Changing a minibinder against a Streptomyces acetyltransferase

Target, a GNAT family N-acetyltransferase from Streptomyces: MDGTVSWYRETKANGRHRAELRKLMVHPAARGRGTARALLAEAESAATRAGVVLLFLDTETGSGAERVYRSAGWTEAGTIPDYATDPEGWLHPTTLFYKQLGRAHR

Starting binder, a 66-residue miniprotein: GKIHTVDQDNLDAFIAKYSAYFEREGVSPEEIRKRHKGISAVFIFPPDEDDLSDEDLRFFLDLVLN

This is the structural model for those sequences.
């Protein structure tokens, strides 16, 4: 398996227009082959077809994933310190990204 | 490879297609449906094949069950 990603539409009535991407993972042997970009493009396309206009995610600050999101046109919204623990119990910051998808005009 | 999508529309067909694998892992169709209920779609990018391997399906179960 080269990689995977999932997306989760917001269930609150006032948030059905947005969704979260989670668990974008690329097998080390598949790195450098555009796998992450292909998965993002497919997820963005599917979310757009479902009527989602805003995607968001968080990723560990300083991770290689930040470069992938920036190159795919995602906007960095900020960093939250002490967001997640690693397996050893140390705290790590997260970086929030978002992308607007074919926003409807009214 | 081709990206495979597992969404609300095709979940039942997906479970049926790989039922032998899920039976071996001891995971019922009902548990998979319950856990997938909150997920809009899972995208799986296998190498150059139409069918998902045991490794791909294990990744799917890890995403859905955890």
């Amino acid at each position: 398996m080269d990689g995977t990603v999932s997306w989760y539409r917001e269930t609150k009535a006032n948030g059905r227009h947005r969704a979260e991407l989670r668990k974008l993972m690329v097998h080390p042997a598949a790195r450098g082959r555009g796998t992450a970009r292909a998965l993002l493009a497919e997820a963005e396309s599917a979310a757009t077809r479902a009527g989602v206009v805003l995607l968001f995610l968080d990723t560990e600050t300083g991770s290689g994933a930040e470069r992938v999101y920036r190159s795919a046109g995602w906007t960095e919204a900020g960093t939250i310190p002490d967001y997640a623990t690693d397996p050893e119990g140390w705290l790590h910051p997260t970086t929030l990204f978002y992308k607007q998808l074919g926003r409807a005009h009214r | 490879g081709k990206i495979h999508t597992v969404d609300q529309d095709n979940l039942d067909a997906f479970i049926a297609k790989y039922s032998a694998y899920f039976e071996r892992e001891g995971v019922s169709p009902e548990e998979i449906r319950k856990r997938h209920k909150g997920i809009s779609a899972v995208f799986i990018f296998p190498p150059d094949e139409d069918d998902l391997s045991d490794e791909d399906l294990r990744f799917f179960l890890d995403l859905v069950l955890n």

The site is the exposed edge of the target's first strand, D2 to R9, together with M1, the loop around K23, and a helix face made of T35, A38, L39, E42, A43 and A46. The binder lays its second strand alongside the target's strand and brings its third helix up to M1 and K23.

All structures and effects on binding here are computed, so they are plausible estimates rather than measurements. Each round changes the current lead, at first the starting binder, and is judged against it.

Round one changes F to K at position 45, in the binder's second strand. In silico, this should leave affinity about the same. F45 makes backbone hydrogen bonds to target D2 and G3 and rests against target T35, A38 and L39, whereas K45 reaches only target M1. The binder shifts, and its G38 and V42 form new backbone bonds with the target strand, which may offset the loss. The change is not kept.

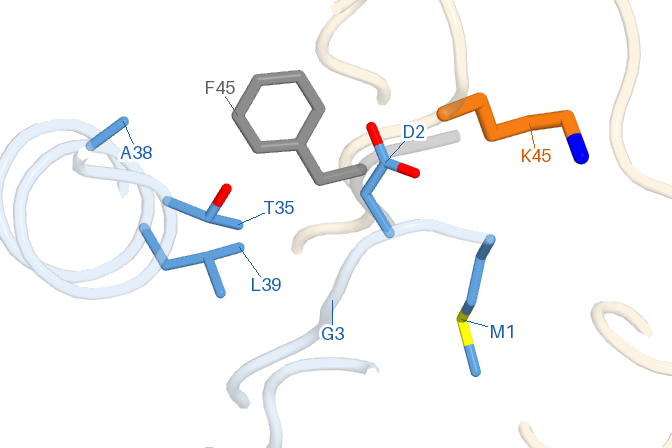
F to K at position 45 near target M1, D2, G3, T35, A38 and L39, with the old side chain gray, the new one orange and the target's residues blue. Each close-up shows one of several predicted models, with close polar atoms joined by dashes; only those that persist from model to model count as bonds in the text.

Round two changes D to L at position 56 and D to E at position 62, both in the third helix. The complex is predicted to form less readily. Binder D56 lies against target M1 and hydrogen bonds to its backbone, which a leucine side chain cannot do, while D62 only grazes target K23. The variant has no reliable placement on the target, and this round cannot separate the two changes.

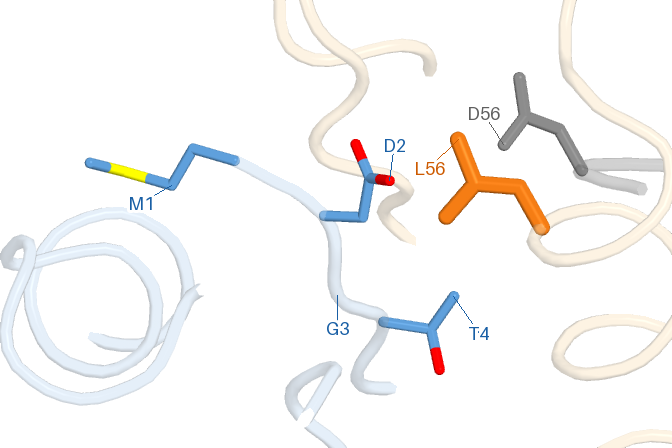
D to L at position 56, with target M1, D2, G3 and T4.

Round three changes E to D at position 55, in the same helix. The modelled interface becomes neither stronger nor weaker. Binder E55 hydrogen bonds to the backbone of target M1, and the shorter aspartate holds no lasting contact. That bond appears dispensable, and the current lead stays.

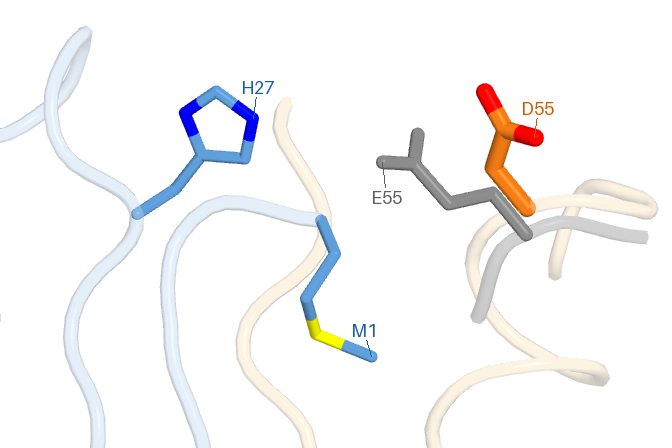
E to D at position 55, with target M1 and H27.

Round four changes F to A at position 43, in the second strand. The predicted effect on binding is neutral. The F43 ring sits among target V5, W7, E42, A43 and A46. Alanine gives up that packing but keeps the backbone bonds to target T4 and V5, and binder T5 gains a hydrogen bond to target E42. Strand pairing may matter more here than the ring. Phenylalanine is retained.

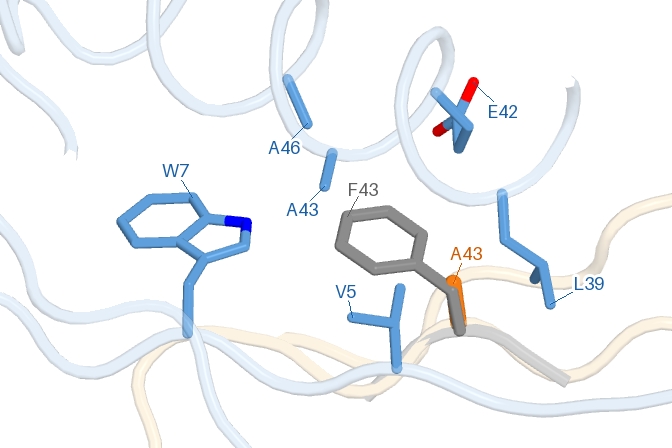
F to A at position 43, with target V5, W7, L39, E42, A43 and A46.

Round five changes F to D at position 43 and F to M at position 45. In silico, the pair should lower affinity sharply. Both rings facing the target's helix are gone, and no dependable binding position emerges. Aspartate is a poor strand former and would put a negative charge in a mostly nonpolar patch beside target E42. That is a plausible cause, though methionine may contribute.

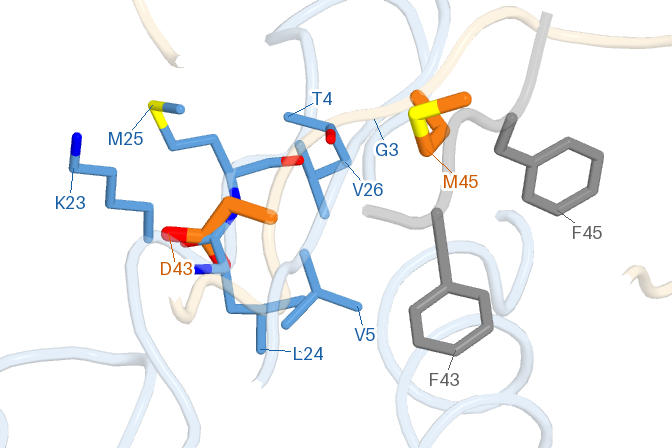
F to D at position 43 and F to M at position 45, laid onto the earlier design's pose, with target G3, T4, V5 and K23 to V26.

Round six changes V to I at position 42 and I to E at position 44, also in the second strand. The complex is expected to form less readily. Binder V42 only brushes target T4, V5 and S6, while I44 leans on target M1. The variant's placement is uncertain. Putting a charge against methionine is the more drastic step chemically, but neither change is tested alone.

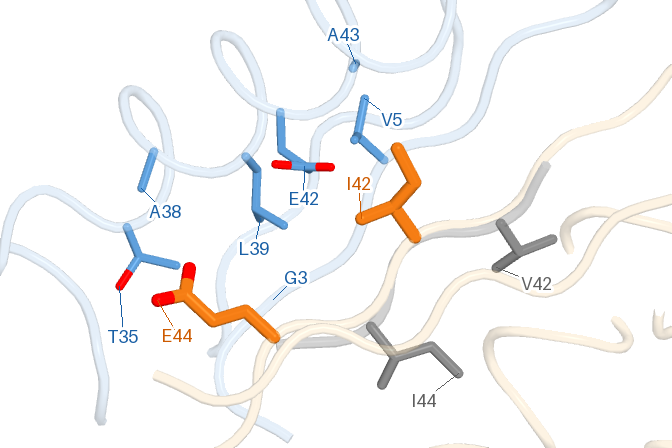
V to I at position 42 and I to E at position 44, with target G3, V5, T35, A38, L39, E42 and A43.

Round seven changes G to S at position 38, in the loop before the second strand, and F to A at position 45. The interface is predicted to stay about as strong. Serine, like glycine, hardly meets target Y8. Binder A45 loses target T35 and A38 but touches G3 and L39 and preserves the backbone bonds to D2 and G3. Again a ring seems expendable when the pairing survives. Neither change is carried forward.

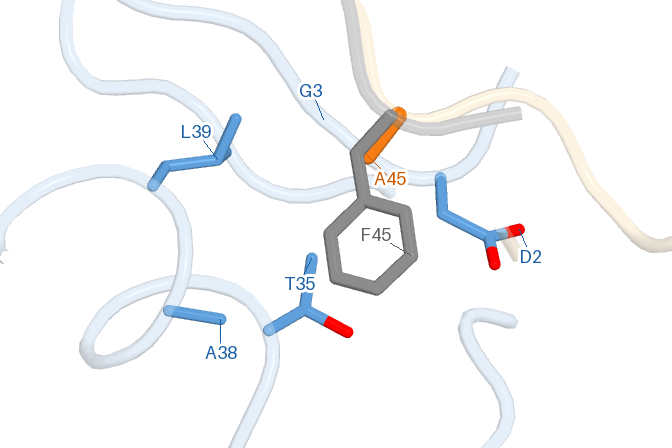
F to A at position 45, with target D2, G3, T35, A38 and L39.

Round eight changes I to L at position 39 and S to K at position 40, where loop meets strand. The computed effect on binding is a reduction. Binder I39 rests on target Y8, while S40 pairs with target W7 and hydrogen bonds to the backbone of R9. Lysine may be too long to replace that bond, and leucine may fit Y8 differently, but the variant is too uncertainly placed to tell.

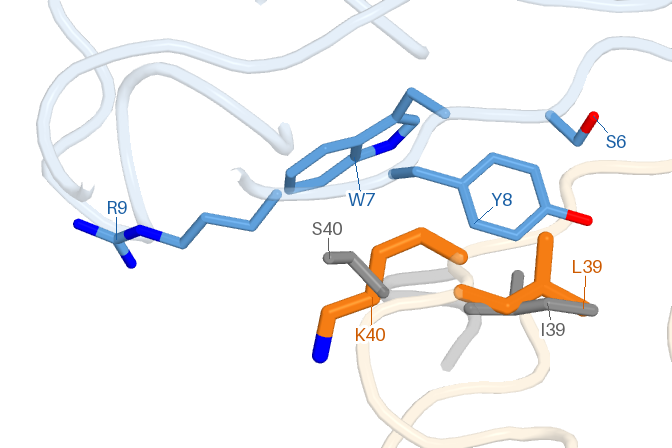
S to K at position 40 and I to L at position 39, with target S6, W7, Y8 and R9.

Round nine changes D to F at position 56. In silico, this should lower affinity. The ring cannot reproduce aspartate's hydrogen bond to the backbone of target M1, and the binder no longer docks convincingly. A chain's amino end is usually positively charged, which may also favor an acidic neighbor.

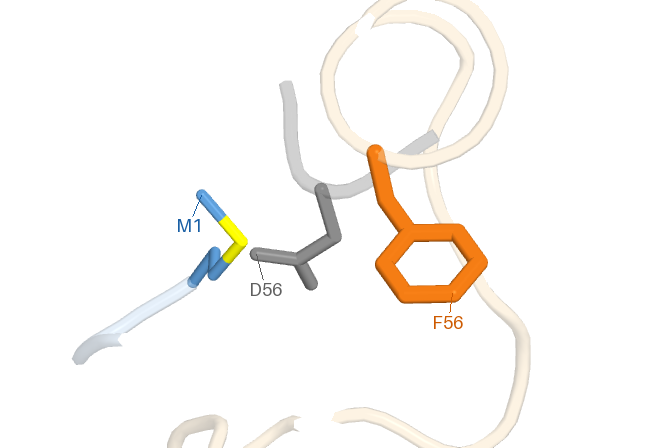
D to F at position 56, with target M1.

Round ten changes L to M at position 63, late in the third helix. The complex is predicted to form about as readily. Binder L63 touches target K23 and bonds to it through the backbone. Flexible methionine keeps both and also reaches target T4, V5 and S6, while binder P47 picks up target D2. The extra contact brings no evident gain, so the current lead stands.

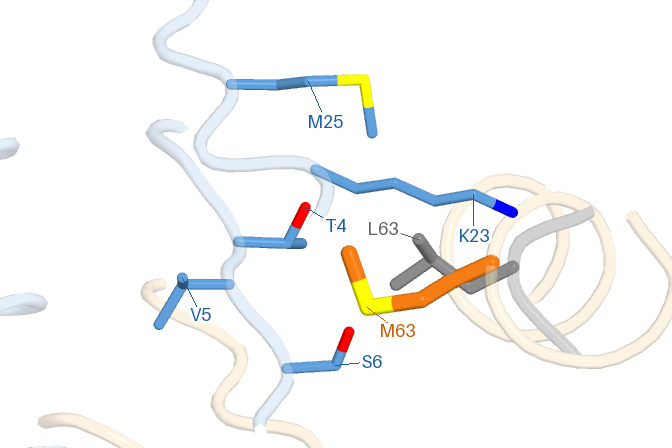
L to M at position 63, with target T4, V5, S6, K23 and M25.

Round eleven changes D to L at position 56, this time alone. The modelled interface becomes weaker. With the side-chain bond to target M1 impossible, the binder again lacks a well-defined position. This change could therefore account for round two by itself. Leucine and phenylalanine agree in suggesting that nonpolar bulk cannot replace the aspartate.

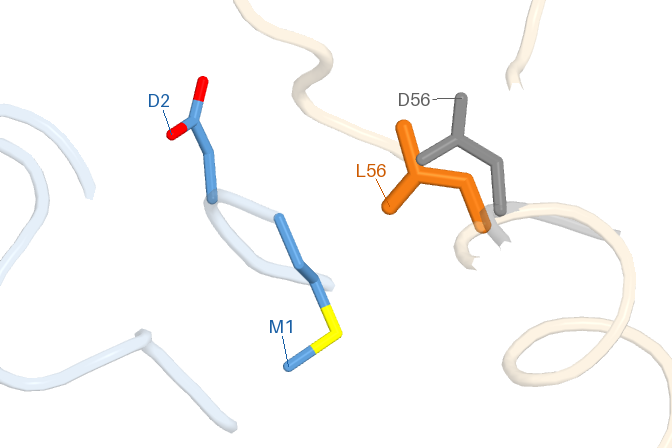
D to L at position 56, with target M1 and D2.

Round twelve changes A to K at position 41, in the second strand. The expected effect on binding is a reduction. Binder A41 pairs its backbone with target W7 and nestles against that residue. The lysine variant cannot be placed reliably, perhaps because a long charged chain crowds the tryptophan and disturbs the pairing.

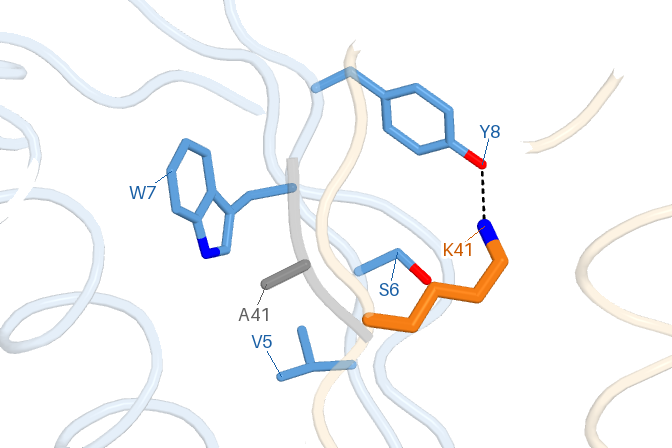
A to K at position 41, with target V5, S6, W7 and Y8.

Round thirteen changes I to R at position 44. In silico, affinity should fall. Isoleucine gives target M1 a nonpolar partner, and its branched shape suits a strand. With arginine the docking becomes uncertain. Since glutamate here was part of round six's predicted loss, the position probably dislikes charge of either sign.

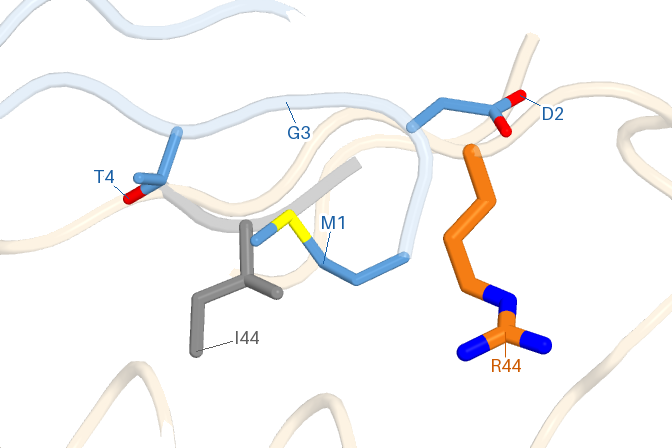
I to R at position 44, laid onto the earlier design's pose, with target M1, D2, G3 and T4.

Round fourteen changes I to D at position 39 and V to P at position 42. The complex is predicted to form far less readily. Aspartate removes the nonpolar contact with target Y8. Binder V42 has little contact to lose, but proline lacks a backbone NH and tends to break strands. Either could explain why no credible arrangement appears.

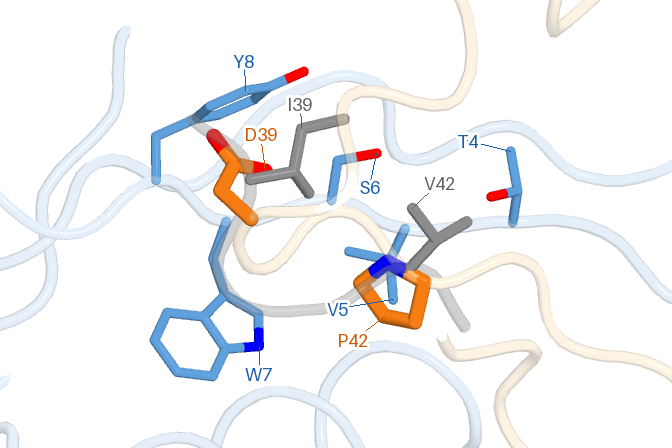
V to P at position 42 and I to D at position 39, with target T4 to Y8.

Round fifteen changes L to N at position 63. The predicted interface becomes much stronger. Binder N63 still touches target K23 but loses the backbone bond to it. The binder shifts, with G38 now pairing to target R9 and V42 to target T4 and V5, while I3 leaves target A38 and L39 and S40 loses its bond to R9. A small polar residue may suit the lysine's surroundings better than leucine or methionine. However, round one shows a similar shift without a gain, so the contacts do not fully explain this result. The variant becomes the current lead.

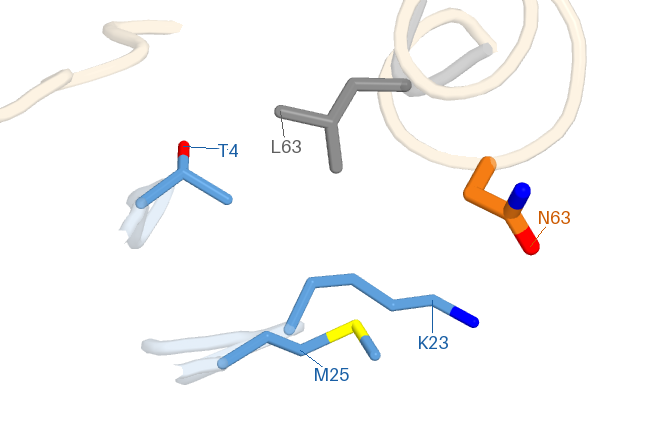
L to N at position 63, with target T4, K23 and M25.

Round sixteen changes P to E at position 46, in the loop after the second strand. The computed effect on binding is an improvement. Binder P46 lies against target M1 and D2, whereas glutamate hydrogen bonds to the backbone of M1, plausibly helped by the charge at the chain's end. The strand shifts back toward its original pairing: binder S40, A41 and F43 regain bonds to target R9, W7 and V5, replacing those from G38 and V42. The new current lead carries both N63 and E46.

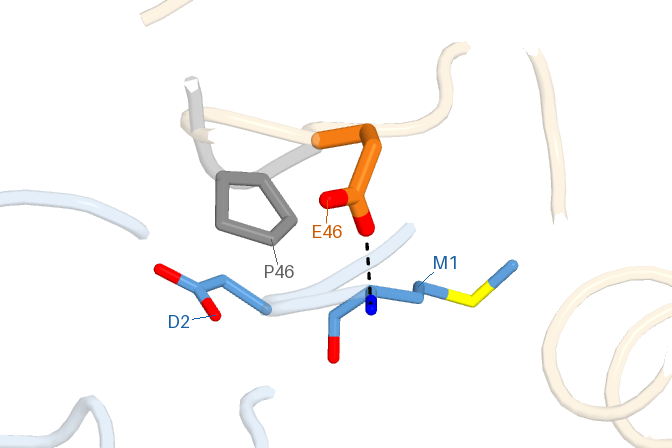
P to E at position 46, with target M1 and D2.

Round seventeen changes H to Y at position 4, in the first strand, and G to N at position 38. In silico, the pair should not appreciably alter affinity. Neither residue at position 4 stays in touch with the target. Binder N38 settles against target Y8, which glycine only skims, but that added contact yields no net gain here. Both changes are set aside.

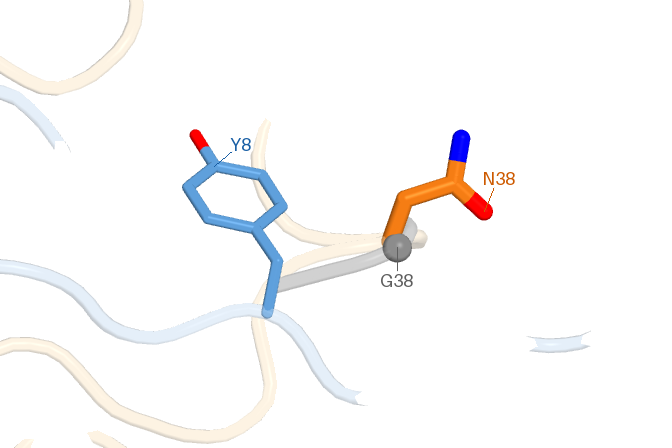
G to N at position 38, with target Y8.

Round eighteen changes F to G at position 43. The complex is expected to form less readily. The backbone pairing with target V5 survives, but the packing against target V5, W7, E42, A43 and A46 disappears. New contacts from binder I3 to target L39 and binder F59 to target T4 do not make up for it. Alanine was tolerated, though in the starting binder, so glycine's flexibility may be the problem as much as the missing ring.

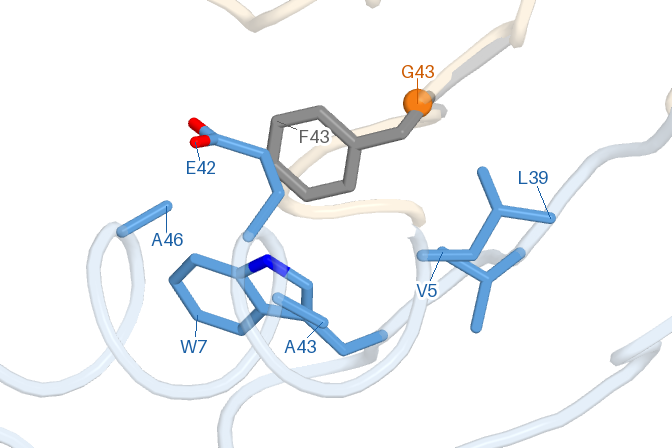
F to G at position 43, with target V5, W7, L39, E42, A43 and A46.

Round nineteen changes G to N at position 38 and E to G at position 49, in the loop before the third helix. The modelled interface becomes stronger. Binder N38 again rests on target Y8, position 49 has no persistent target contact before or after, and binder F45 loses some packing against target D2. Glycine might relax the loop or thin out its clustered negative charge. The contacts do not settle the cause, and neither change is tested alone, so the credit goes to the pair. Both are kept.

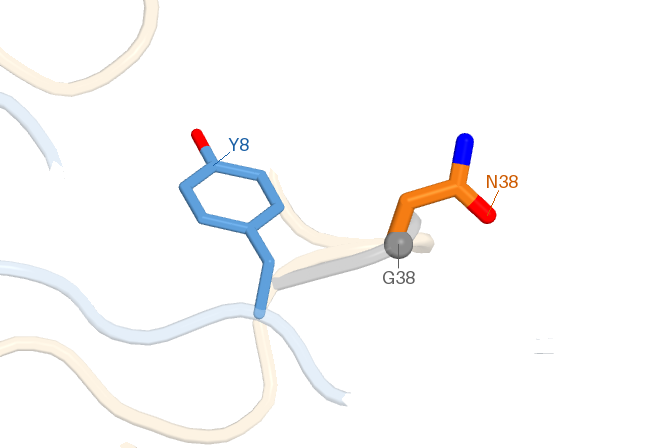
G to N at position 38, with target Y8.

This variant is the best overall, with a confidently modelled interface and predicted binding far better than the start. It carries G to N at position 38, P to E at position 46, E to G at position 49 and L to N at position 63.

Final binder: GKIHTVDQDNLDAFIAKYSAYFEREGVSPEEIRKRHKNISAVFIFEPDGDDLSDEDLRFFLDNVLN

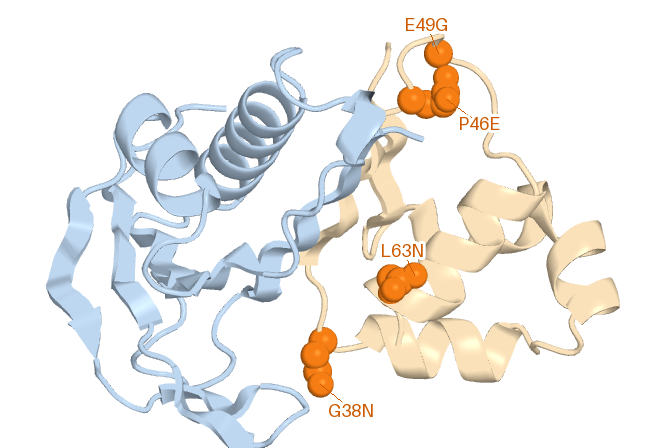
The whole final complex, with the target pale blue, the binder pale orange and the side chains that differ from the start as orange spheres.

Against this target, the predictions favor a binder whose positions 40 to 45 form an intact strand paired with target D2 to W7. They favor keeping small residues at binder positions 40 and 41 beside target W7, and isoleucine at 39 and 44 against target Y8 and M1. Binder F43 and F45 cover the target's helix, although each can shrink to alanine in the starting binder with little predicted cost.

Around that strand, the predictions favor acidic residues at binder positions 46 and 56 near target M1, and asparagine at 63 near target K23 and M25. Asparagine at 38 is favored in combination with glycine at 49. The changes to avoid are large nonpolar residues at 56, long charged ones at 41 and 44, and glycine at 43. Paired changes also argue, less directly, against lysine at 40, proline at 42 and aspartate at 39 or 43.